Client: The target is a response regulator receiver domain-containing protein from Dinghuibacter.

Target sequence: MSSKCAVVLIDDNEVDLFLHEQLLLRAGSFGPVWSFTNPRRALDHLASLPYIDPTERYPIVLLLDIKMPDMDGFSFLDRLDALPASLRRRCHVVLLSATLQIGDTIRAEAHPSVEAFVTKPLTITKLAEIATLVA

Starting minibinder: SAPPSPEELEYAEAQFAGNLDDLTDEELEDLIDIFQEVIDKLRRSPNPDVPLLDFFRRMKQKLEDVYRRNNQ

Folding the sequences together gives this model.
């Protein structure tokens, strides 16, 4: 069965978003890519999907930066977990960090909603590994 | 889209450069190719974003330096 997988990029740094978009384009393994510097707009987009594409059930990979002002990646997860269960089950969270801070690593590994913790920079190899999460 | 600020570029550079030693040769080769492609696209733009272009040139050089060191 062929499957479609969307990607949502959430990162307040536009240079990182631009780079990640170029990597995703080069990898070619994913369907639509939506990019947000504002995590609240990302939540609004996700919440809208049942009304825009009511019959679609494709998985959604979230590439979520931990360090963001106002709403960091862990706070975003609390809001994500409050979405309707049918939508939430489609979401596969990958946390991104530029640093290997032990506190963030421990917290990410203990968090039931996080499927992977990946260090920046993203690479084609890392994206291929992420794609296996939804295969 | 709006060009990134000098502060955004500096932050991205520091974050990017800090983790390059953990990349494999394949990962480095891929990033070098992608960065060259981005450089070429930005150069051909009618209104090139020179600070962004310079950012990608500097990061490509850092990738090449790591690659060269690994293959001594």

Consultant: All structures and effects on binding discussed here come from computational prediction, not measurement.

Client: The first design mutates the binder with V50G. What happens?

Consultant: Val50, in helix 3, has no lasting contact with the target. Predicted binding is essentially unchanged, so the starting design remains the reference. Gly50 makes no contact either, and the loss of binder Asp33's salt bridge to target Arg26 appears to matter little.

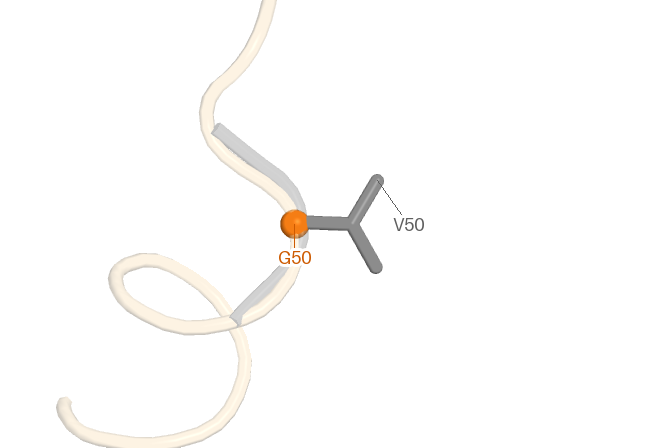
V50G, with no target residue near enough to draw; close-ups show old side chains in gray, new ones in orange and target residues in blue. Throughout, dashed lines are the polar contacts of just the one model drawn; the text goes by what most predictions agree on, which may be fewer bonds.

Client: What about L9M/E26D/E37K/F56Y?

Consultant: Leu9 rests against target Val15, Glu26 grazes target Thr125, Glu37 pairs with target Arg26, and Phe56 lies against target Phe18. Predicted binding is far weaker, and the binder cannot be placed reliably. Lys37 might repel the arginine, but no individual mutation can be blamed.

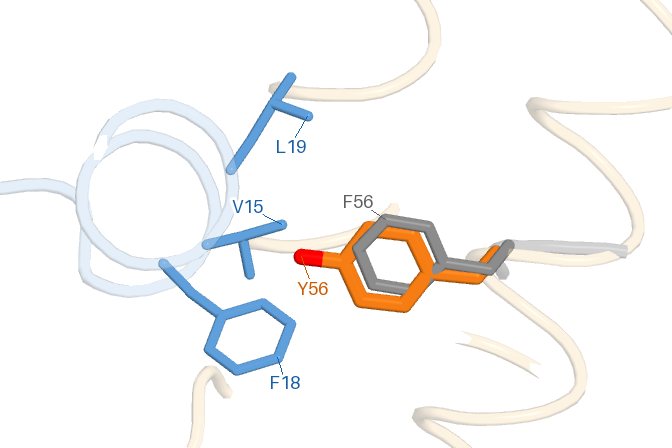
F56Y overlaid on the reference pose, with target Val15, Phe18 and Leu19.

Client: And Q15E?

Consultant: Gln15, in helix 1, sits against target Ala98. Predicted affinity increases, making this the reference. Glu15 keeps that contact and forms a salt bridge with target Lys120, which probably outweighs the nearby negative charge of target Asp16. Binder Leu52 also reaches target Phe18, while the Asp33 bridge drops out.

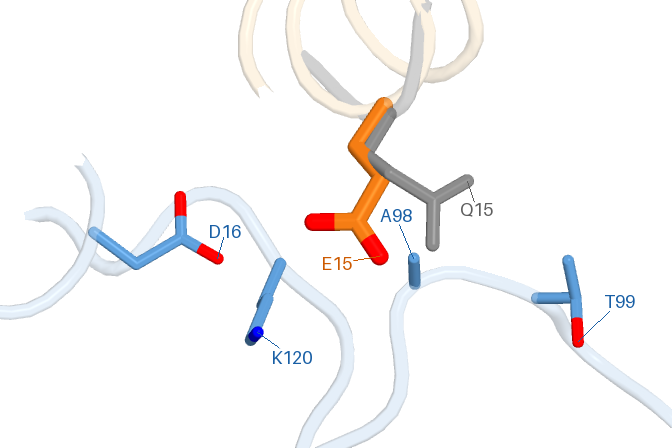
Q15E with target Asp16, Ala98, Thr99 and Lys120.

Client: What does E8Q do on top of that?

Consultant: Glu8, in helix 1, has a backbone hydrogen bond with target Asn13, and both touches target Glu14 and bonds to its backbone. The mutation is predicted to boost binding and joins the reference. Gln8 loses the bond to Glu14 but keeps the other contacts. A neutral amide probably sits more comfortably beside that acidic residue.

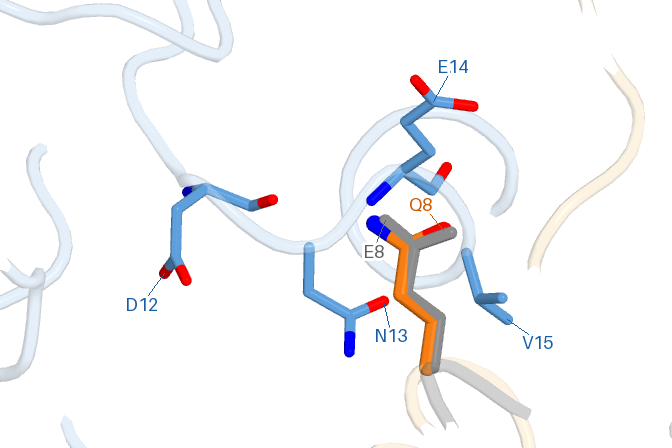
E8Q with target Asp12, Asn13, Glu14 and Val15.

Client: How does E15I/I34E/K41R/F56G fare?

Consultant: Glu15 pairs with target Lys120, and Ile34 nestles against target Leu23, Arg26 and Ile124. Lys41 hydrogen-bonds to target Gln22, and Phe56 meets target Phe18. This is a far poorer predicted binder, with no dependable docking position. Putting a charge among hydrophobic residues and removing an aromatic ring are both plausible causes.

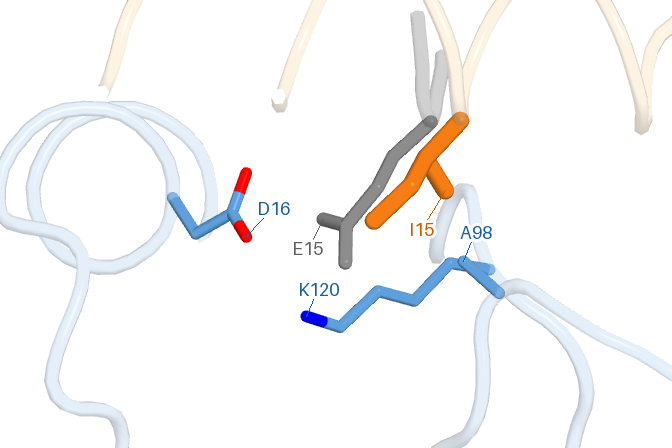
E15I overlaid on the reference pose, with target Asp16, Ala98 and Lys120.

Client: What about V38T?

Consultant: Val38, in helix 2, touches target Phe18 and Gln22. Predicted affinity holds level, and the reference stays. Threonine, similar in shape to valine, keeps the Phe18 contact. Binder Ile34 picks up Gln22 and Phe56 reaches target Leu19, which may compensate.

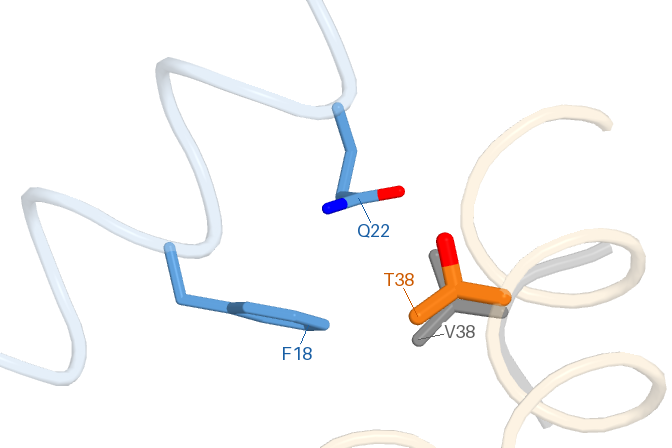
V38T with target Phe18 and Gln22.

Client: And N19R/E26D/E37L/K41P?

Consultant: Asn19 hydrogen-bonds to the backbone of target Ala98 and Lys120. Glu26, Glu37 and Lys41 meet target Thr125, Arg26 and Gln22, respectively. Predicted affinity decreases sharply, and no trustworthy complex emerges. Arginine may be too long for Asn19's bonds, and proline may disturb helix 2, but their effects cannot be separated.

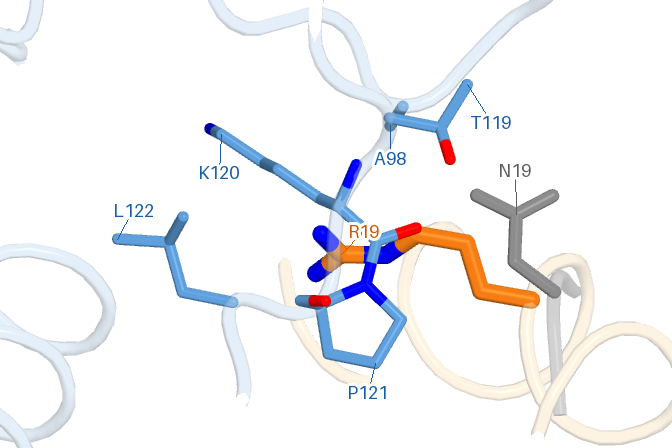
N19R overlaid on the reference pose, with target Ala98, Lys120 and Pro121.

Client: What happens with A12P?

Consultant: Ala12, in helix 1, lies against target Val15. The mutation is predicted to diminish binding greatly. Pro12 only brushes target Asn13 and Val15. Despite some new contacts elsewhere, binder Pro4 and Leu9 leave Val15, and Gln8 loses its bond to Asn13. Proline lacks the backbone NH that a helix relies on, so it probably distorts this stretch.

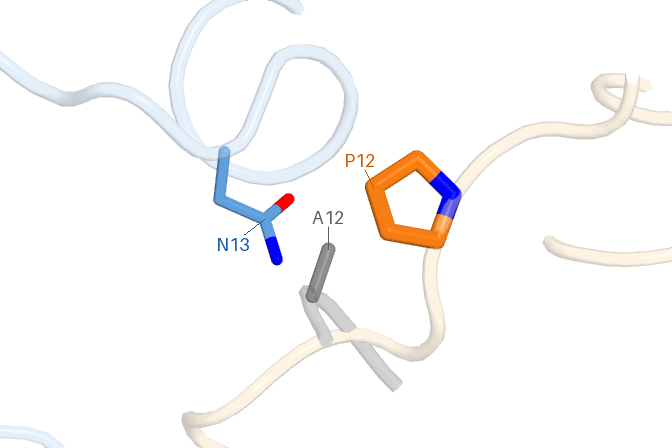
A12P with target Asn13, the reference binder overlaid on the new pose.

Client: How about L9H/N19Q/D33K/L52Y?

Consultant: Leu9 contacts target Val15, Asn19 bonds to the target backbone, Asp33 skims target Arg26, and Leu52 touches target Phe18. Predicted binding is much weaker. The binder docks differently: Gln19 bonds to target Thr125 and Tyr52 to target Asp16, while His9 and Lys33 have no lasting partner. Together, the mutations seem to undo the original fit.

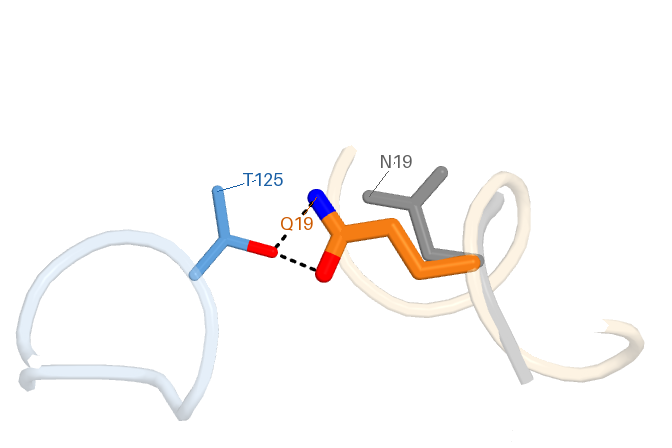
N19Q with target Thr125, the reference binder overlaid on the new pose.

Client: And A12S/L31F/I34L/F35M?

Consultant: Ala12 touches target Val15. In helix 2, Leu31 meets target Thr123, Ile34 meets target Leu23, Arg26 and Ile124, and Phe35 covers target Leu19. The design is a much poorer predicted binder. Ser12 gains a bond to target Asn13 and Phe31 reaches target Pro121, but Leu34 trades Ile124 for Gln22 and Met35 hardly reaches Leu19. Binder Gln8 also loses its Asn13 bond, and Glu15 its salt bridge. Side-chain shape may matter here as much as hydrophobicity.

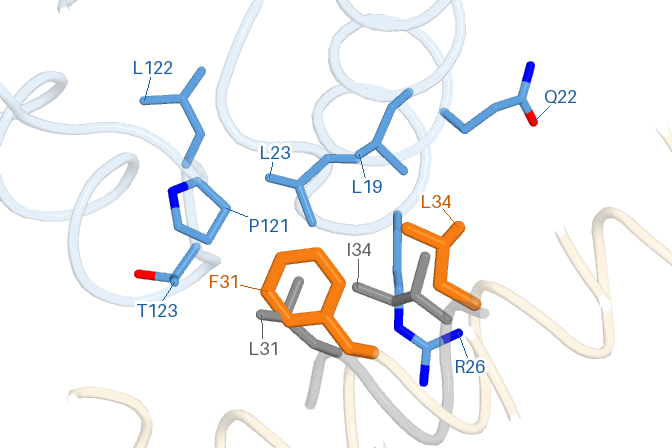
I34L and L31F with target Leu23, Arg26, Pro121 and Thr123.

Client: What does A2H do?

Consultant: Ala2, in the N-terminal loop, just brushes target Glu14. There is no appreciable change in predicted binding, so the reference is kept. His2 makes the same faint contact, suggesting this position contributes little.

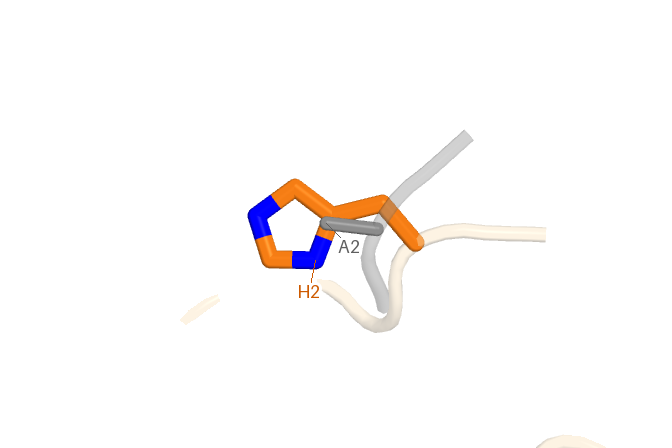
A2H, with no target residue near enough to draw.

Client: And L9N?

Consultant: Leu9, in helix 1, presses against target Val15. Predicted affinity decreases steeply. Asn9 scarcely reaches the valine, and binder Gln8's bond to target Asn13 and Glu15's bridge to target Lys120 both vanish. A shorter, polar side chain probably cannot hold this end of the helix against a hydrophobic partner.

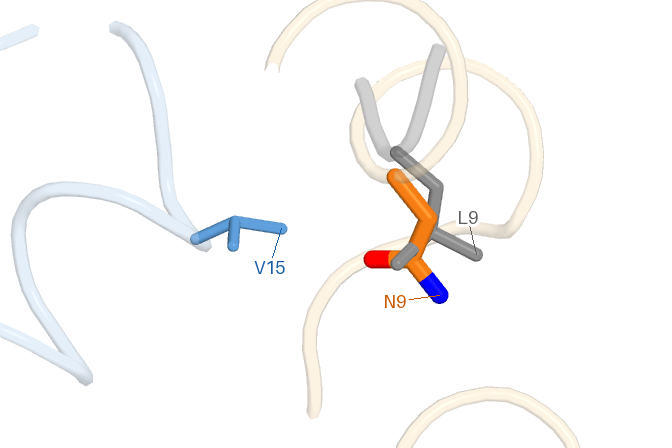
L9N with target Val15.

Client: What about E37S?

Consultant: Glu37, in helix 2, forms a salt bridge with target Arg26. Predicted binding stays about the same, as does the reference. Ser37 makes no lasting contact, but binder Asp33, one turn away, takes over the arginine. Either acid seems able to do the job.

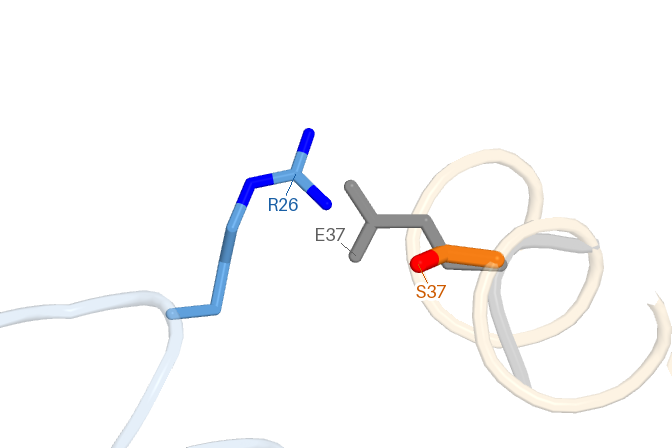
E37S with target Arg26.

Client: How does F16V/E26N/D33K/E37Q fare?

Consultant: Phe16 spans target Leu19 and Pro121, Glu26 grazes target Thr125, and Asp33 and Glu37 face target Arg26. The combination is predicted to diminish binding severely, leaving the binder's placement uncertain. It removes a large ring and both acids near the arginine, and either loss could contribute.

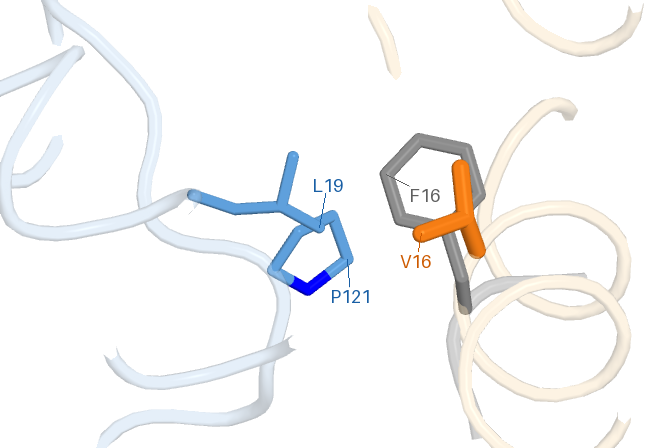
F16V with target Leu19 and Pro121.

Client: And Y11R/G18L/E26K/F55Y?

Consultant: Tyr11 lightly touches target Asn13 and Lys67, Gly18 has no lasting contact, Glu26 grazes target Thr125, and Phe55 rests on target Val15. Predicted binding is stronger, and this becomes the reference. Arg11 forms a salt bridge with target Asp12, and Leu18 brushes target Ala98 and Thr99. Lys26 and Tyr55 keep their predecessors' contacts, while binder Glu15 loses its bridge to target Lys120. Arg11's pairing is a plausible contributor, but no design isolates it.

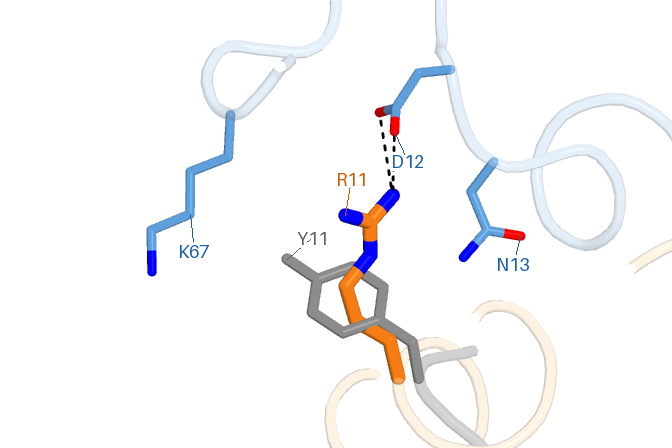
Y11R with target Asp12, Asn13 and Lys67.

Client: What about S1Q/R11S/A12I/E15I?

Consultant: Ser1 hydrogen-bonds to target Glu14, Arg11 pairs with target Asp12, Ala12 touches target Val15, and Glu15 lies against target Ala98. Predicted affinity decreases drastically, with no reliable arrangement of the complex. The lost salt bridge or crowding by Ile12 could be involved, though the cause is unresolved.

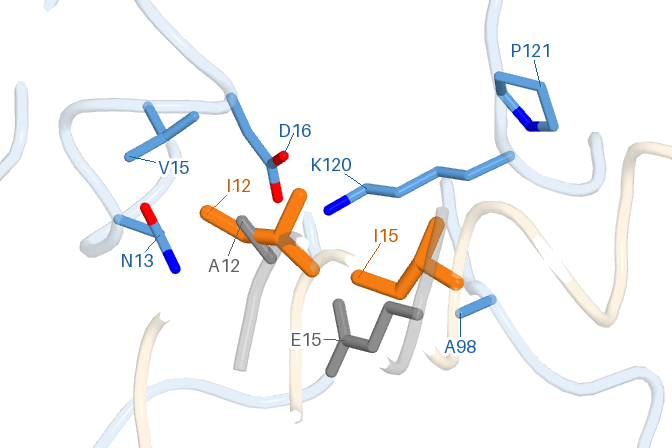
E15I and A12I overlaid on the reference pose, with target Val15, Asp16, Ala98 and Lys120.

Client: Which design is best overall?

Consultant: The one carrying E8Q/Y11R/Q15E/G18L/E26K/F55Y. It is a far better predicted binder than the start, with a confidently modelled interface.

Final sequence: SAPPSPEQLERAEAEFALNLDDLTDKELEDLIDIFQEVIDKLRRSPNPDVPLLDYFRRMKQKLEDVYRRNNQ

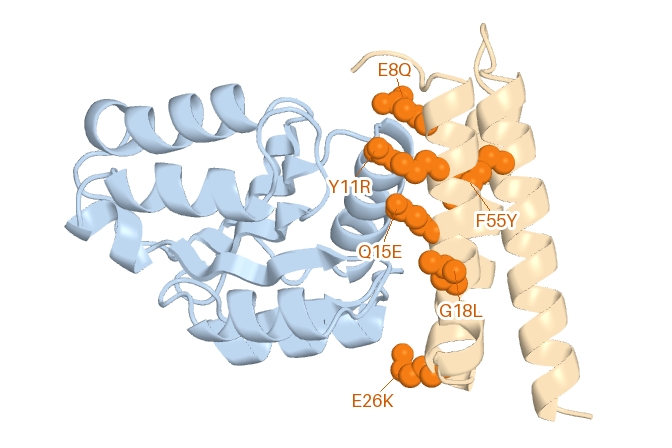
The final complex, with the target pale blue, the binder pale orange and side chains that differ from the start as orange spheres.

Client: So what does this target want from a binder?

Consultant: The predictions favor hydrophobic cover for target Val15, Phe18, Leu19, Leu23, Pro121 and Ile124. Binder Leu9 and Ala12 at Val15 have the clearest support. Phe16, Ile34, Phe35, Leu52 and Phe56 supply much of the remaining cover, though they are only mutated in combinations.

Among polar residues, the predictions favor neutral Gln8 beside target Glu14, and Glu15 near target Lys120, although that salt bridge does not persist. With less direct evidence, they support Arg11 facing target Asp12, Asn19 bonding to the target backbone, and an acid at binder position 33 or 37 for target Arg26. Binder positions 2, 38 and 50 tolerate the substitutions tried.

They argue against proline at binder position 12, a short polar residue at position 9, and changing several closely fitted side chains at once.